# Redesigning a minibinder for the OCT domain of Obg

The target was the OCT domain of the GTPase Obg from Mesomycoplasma hyopneumoniae.

Target sequence: IEFNLKAPFLIKSRNNGFFEITGELIQKIIQKIPLNSQENILRFNAKVKKIGLWDELIKKGIKPGDLVRIYEFEFHWN

Starting binder sequence: MNFQIRRIGKGNYLEDFGFLFEVLAKGSPRRISVAELRRAIRITRKLLREAPDASPLHRRILREDLRYFREALRERLAQ

The predicted pose of the binder on its target:
């Protein structure tokens, strides 16, 4: 597995359906869009969808119920 | 897309997770310095203490990472 900490985002798959996401662009998005309301969660979703994050997770085999961690935030994939 | 996004704790952990990710990205404990191992252990223990609401799988991963760092440090100090 190649790691590029300067990439817009980096996905690391861990055992048993656990995915970790990092990257400079992801950091900036989280800093700019506080995940404290449903509206901001929708804005976050639109932004990360646009940069291809969800498509890359699907490409890496994420399944419904798998856990995603983005820094201090976590959610289960739908 | 309908997310139920949770914070794992009340603190600001952006730098903590960034550091742990960078250290783990080295791929081998031999590439992690003693200073980095000590910091990684401290951070991982902090996260386990301050994030009781993290999912069980997430907490298991943190405990596995803590064991990884401790074993690596023990080997370095035994040399």
């Amino acid at each position: 597995i190649e790691f590029n900490l300067k990439a817009p985002f980096l996905i690391k798959s861990r055992n048993n359906g656990f995915f970790e996401i990092t990257g400079e662009l992801i950091q900036k998005i989280i800093q700019k869009i506080p995940l404290n309301s449903q509206e901001n969660i929708l804005r976050f979703n639109a932004k990360v969808k646009k940069i291809g994050l969800w498509d890359e997770l699907i490409k890496k085999g994420i399944k419904p119920g798998d856990l995603v961690r983005i820094y201090e935030f976590e959610f289960h994939w739908n | 897309m309908n997310f139920q996004i949770r914070r794992i704790g009340k603190g600001n952990y952006l730098e903590d997770f960034g550091f742990l990710f960078e250290v783990l990205a080295k791929g081998s404990p031999r590439r992690i310095s003693v200073a980095e191992l000590r910091r990684a252990i401290r951070i991982t223990r902090k996260l386990l203490r301050e994030a009781p609401d993290a999912s069980p799988l997430h907490r298991r991963i943190l405990r596995e990472d803590l064991r990884y760092f401790r074993e690596a440090l023990r080997e370095r100090l035994a040399q």

Every structure and outcome below reflects a computational prediction of the interface, and none was measured in a laboratory.

## Trial 1

The binder substitutions N2->T and S55->N ranked worse than the starting design, which remained the parent sequence. Both original residues lay in loops and made backbone hydrogen bonds, N2 to target N78 and S55 to target E74. The variant could not be placed reliably on the target, so the fate of those bonds was unknown.

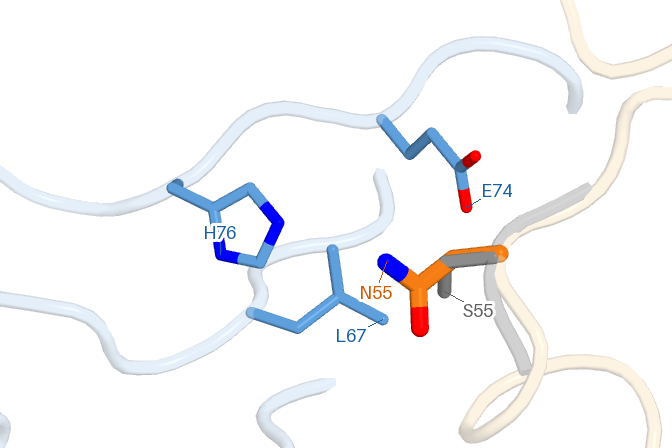
S55->N near target L67, E74 and H76, with the old side chain in gray, the new one in orange and target residues in blue. Here and below, any dashes link polar atoms that lie close in one sampled model; the text counts only contacts that most of the models share.

## Trial 2

Together, F3->M, I5->F and L57->R were predicted to diminish binding slightly and were not kept. In the parent sequence, loop residues F3 and I5 covered a largely hydrophobic target patch including L35, I41, W54 and F75, while L57 in helix 3 lay against target F18 and L67. Arginine may have suited those nonpolar neighbors poorly, but the modelled complex was too uncertain to tell.

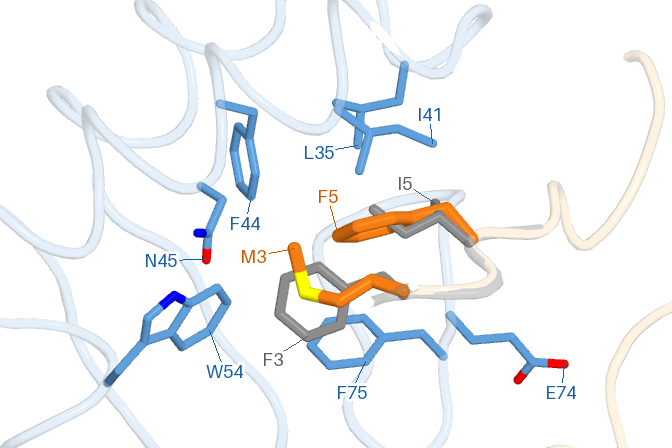
I5->F and F3->M among target L35, I41, F44, W54 and F75.

## Trial 3

The combination of F3->M, F21->M and V23->I ranked better and became the parent sequence. The flexible M3 retained the phenylalanine's contacts with target N45, W54 and F75 and also reached I41. In helix 1, M21 rested on target E20 and T22, whereas F21 had met L10, K12 and T22. Position 23 made no lasting contact before or after, so the methionines were the likelier contributors, though neither was tested alone.

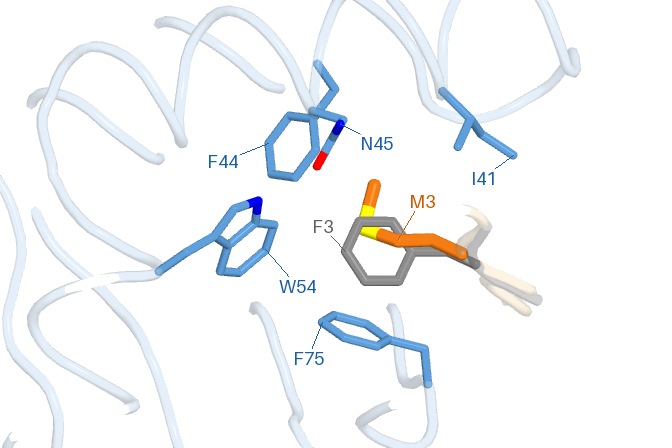
F3->M beside target I41, F44, N45, W54 and F75.

## Trial 4

L14->A, E22->R and I61->M were predicted to boost binding, and all were carried forward. Shortening residue 14 in helix 1 preserved its contact with target Y71 but gave up Q27 and Q31. M61 in helix 3 lay against target R14 and F18, as isoleucine had, and neither residue at position 22 engaged the target consistently. Elsewhere, binder I5 reached target F44, and binder R7 lost a salt bridge to target E72. These contacts did not readily explain the gain.

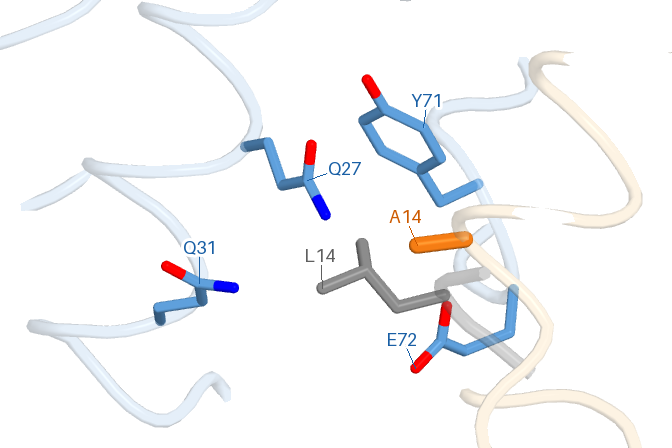
L14->A with target Q27, Q31, Y71 and E72.

## Trial 5

With G18->E, L24->Q and A51->M, the design ranked far better and replaced the parent sequence. G18 in helix 1 had only grazed target T22, whereas glutamate lay against T22 and Y71 and hydrogen-bonded to the tyrosine. Farther along the helix, Q24 exchanged packing against target K12 for a hydrogen bond to it. Loop residue M51 reached target E72, where alanine had made no stable contact. The new polar interaction at position 18 was a plausible contributor, but its share was not isolated.

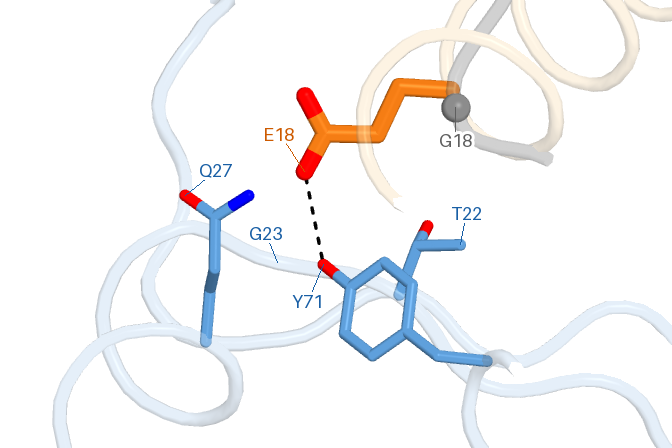
G18->E facing target T22, G23, Q27 and Y71.

## Trial 6

E18->D and the reversion Q24->L were predicted to boost binding slightly, giving a new parent sequence. The shorter aspartate lost contact with target T22 but kept the hydrogen bond to Y71 and added one to Q27. Its carboxylate suited these partners, since a tyrosine hydroxyl and a glutamine amide can both donate hydrogen bonds. L24 again leaned on target K12, suggesting that the hydrogen bond from Q24 had been dispensable.

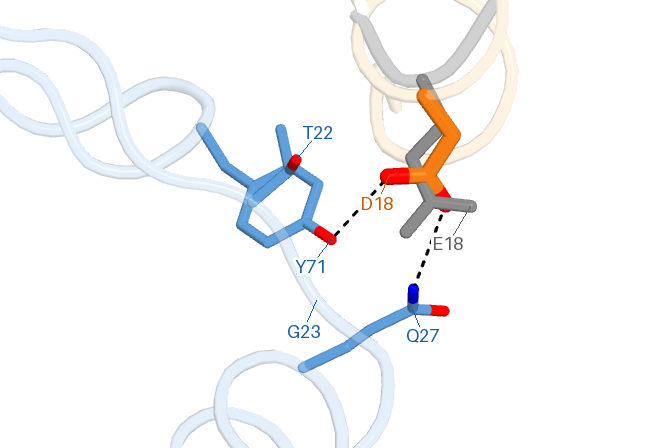
E18->D beside target T22, G23, Q27 and Y71.

## Trial 7

A variant carrying D18->F, M21->N and H58->F ranked far worse and was discarded. Phenylalanine at position 18 touched target F3, T22, G23 and Y71 but could not reproduce the aspartate's hydrogen bonds. N21 bonded to target K12 at the expense of methionine's packing, which in the parent sequence spanned L10, K12, E20 and T22. In helix 3, F58 stayed against target F18 and R69 but lost histidine's hydrogen bond to E74. Any of these losses could have mattered.

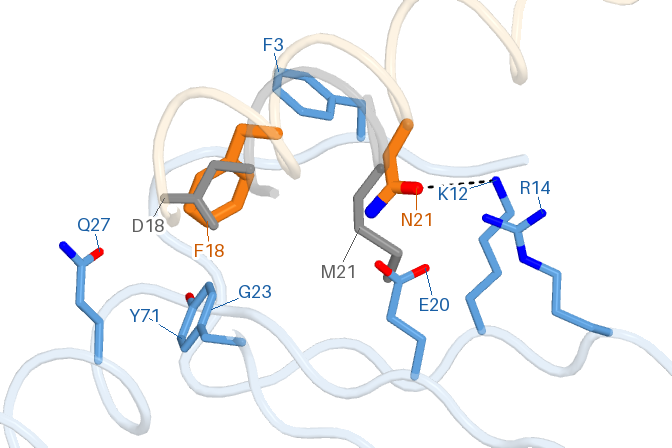
D18->F and M21->N with target F3, K12, E20, G23, Q27 and Y71.

## Trial 8

The substitutions M21->H, M51->F and E64->N were predicted to diminish binding, so the parent sequence stood. H21 held on to target L10 and K12 but not E20 or T22. F51 met target E72 as methionine had, and position 64 in helix 3 still lacked a steady partner. Reduced coverage at position 21 may have contributed, as may the packing lost between binder I5 and target I41 and between binder D18 and target Y71.

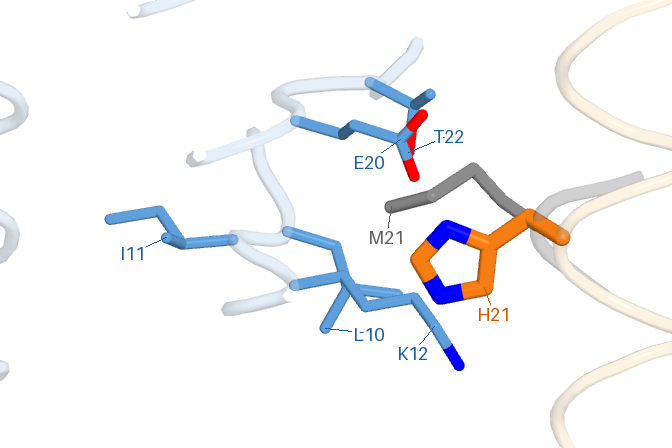
M21->H near target L10, K12, E20 and T22.

## Trial 9

M3->F, M21->F and M61->E ranked worse and were dropped. Binder F3 lacked methionine's contact with target I41, and F21 left target E20 while reaching target F3 and L5. E61 added a salt bridge to target R14 and a hydrogen bond to N15. Those gains apparently did not offset the other changes, which included binder M1 losing contact with target W54 and W77.

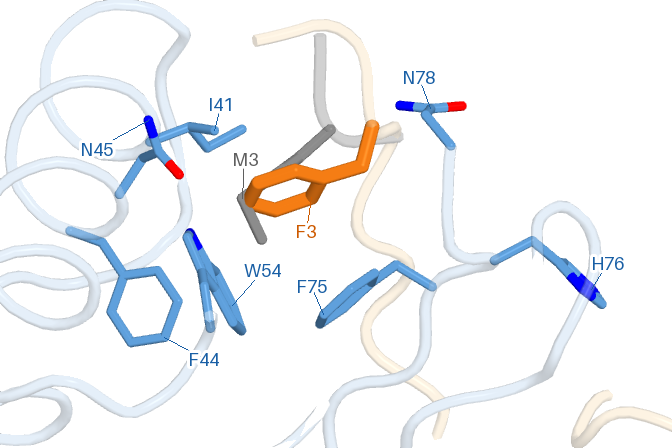
M3->F among target I41, F44, N45, W54 and F75.

## Trial 10

Pairing D18->W with H58->Q was predicted to diminish binding greatly, and neither was retained. W18 lay on target T22 and G23 without the hydrogen bonds to Q27 and Y71. Q58, by contrast, preserved histidine's contacts with target F18, R69 and E74 and added a hydrogen bond to R69. Position 18 was therefore the more likely cause, although binder M1 and M3 also lost some packing.

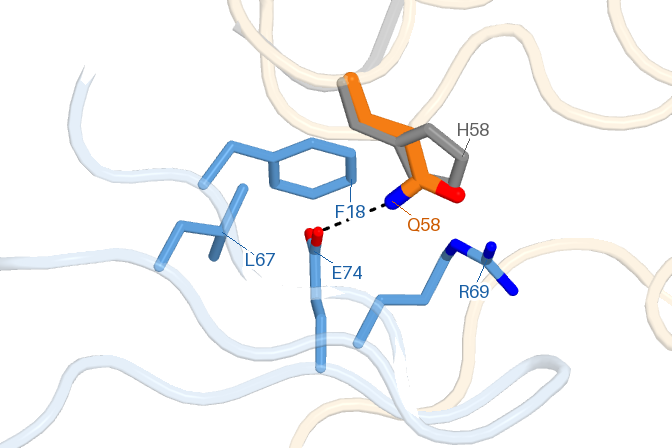
H58->Q with target F18, L67, R69 and E74.

## Trial 11

I5->F and R6->H left the ranking essentially unchanged, and the parent sequence was kept. F5 occupied the same hydrophobic patch as isoleucine, exchanging target F73 for F44. Its loop neighbor H6 lost the salt bridge to target E74 but maintained the main-chain hydrogen bond with that residue. The salt bridge thus seemed nonessential, unless the substitutions had offsetting effects.

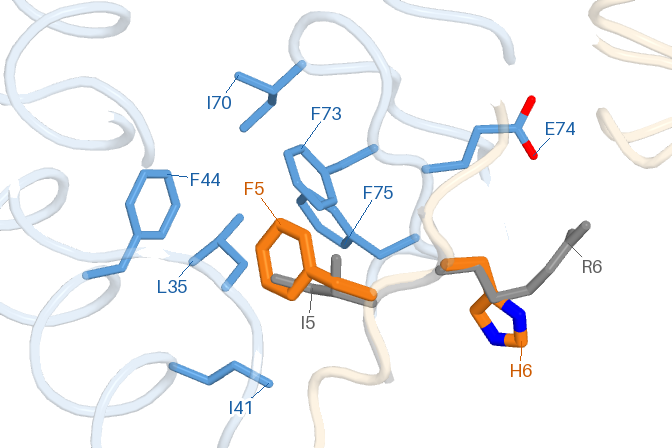
I5->F and R6->H beside target L35, I41, F44, F73, E74 and F75.

## Trial 12

The design with M3->H, R7->F and A54->K ranked far worse and was set aside. H3 touched target W54, F75 and W77 but no longer reached I41, F44 or N45. At the other loop positions, F7 kept target F73 and added E72, while K54, like alanine, only brushed target E74. The likeliest reading was that polar histidine filled the hydrophobic patch less well than methionine.

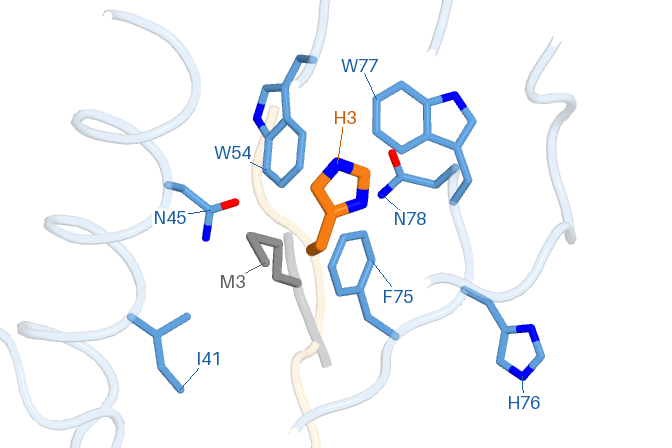
M3->H near target I41, N45, W54, F75 and W77.

## Trial 13

Combining M3->F, M21->D and M61->F was predicted to diminish binding, leaving the parent sequence in place. This time binder F3 matched methionine's contacts, including target I41, so the ring was not inherently unable to reach it. F61 kept target R14 and F18 and added N15. D21 replaced broad packing with a salt bridge to target K12 and a hydrogen bond to T22. As with asparagine in trial 7, polar bonds may have been a poor exchange for that coverage.

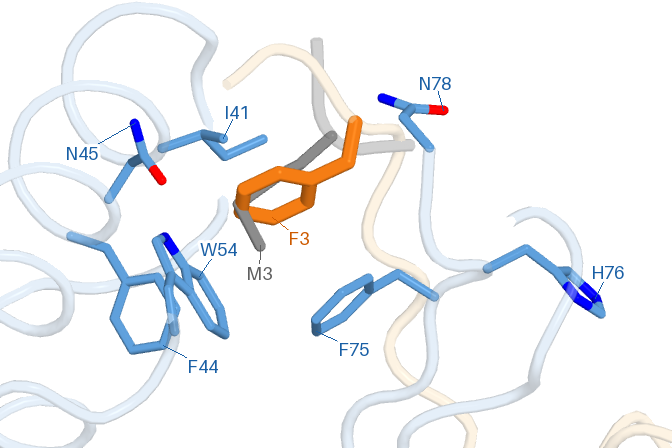
M3->F with target I41, F44, N45, W54 and F75.

## Trial 14

Q4->V, D18->A and R60->D ranked far worse and were not adopted. Loop position 4 only skimmed the target in either form, and residue 60 in helix 3 lost just a marginal contact with target N16. A18, however, gave up both the packing against target Y71 and the hydrogen bonds to Q27 and Y71. This again implicated position 18, though binder M3, M21 and L24 also lost contacts.

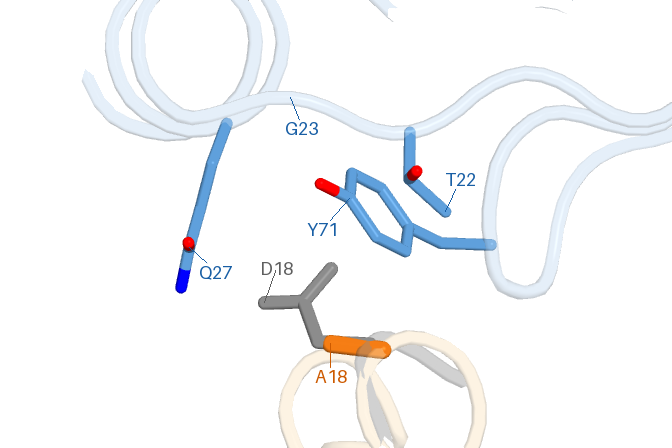
D18->A facing target T22, G23, Q27 and Y71.

## The final design and what the target favors

The best design was the one from trial 6, which ranked far better than the start and had a confidently predicted interface.

Final binder sequence: MNMQIRRIGKGNYAEDFDFLMRILAKGSPRRISVAELRRAIRITRKLLREMPDASPLHRRMLREDLRYFREALRERLAQ

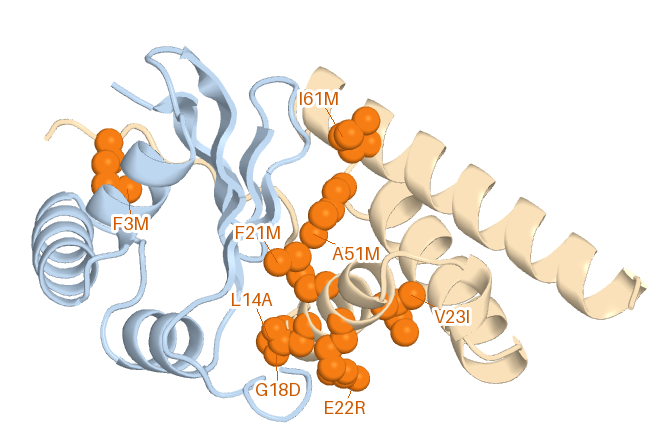
The final complex, with the target in pale blue, the binder in pale orange and side chains that differ from the start as orange spheres.

The predictions most consistently favored aspartate or glutamate at binder position 18, hydrogen-bonded to target Y71 and, for aspartate, Q27. They also favored methionine at position 3, in the patch around target I41, F44, W54 and F75, and at position 21, across target L10, K12, E20 and T22. Position 5 appeared to accept either isoleucine or phenylalanine.

Other contacts persisted from the starting design to the final one. The main chain of binder R6 and I8 paired with target E74 and E72, respectively. In helix 3, L57, H58 and a nonpolar residue 61 gathered around target F18, while H58 hydrogen-bonded to target E74 and binder D65 formed a salt bridge with target R14.

The predictions disfavored designs with phenylalanine, tryptophan or alanine at position 18, histidine at position 3, or asparagine, aspartate or histidine at position 21. Because substitutions were always made in groups, these preferences remained inferences. Overall, the predictions favored flexible nonpolar side chains at positions 3 and 21, together with a carboxylate at position 18 directed toward target Y71.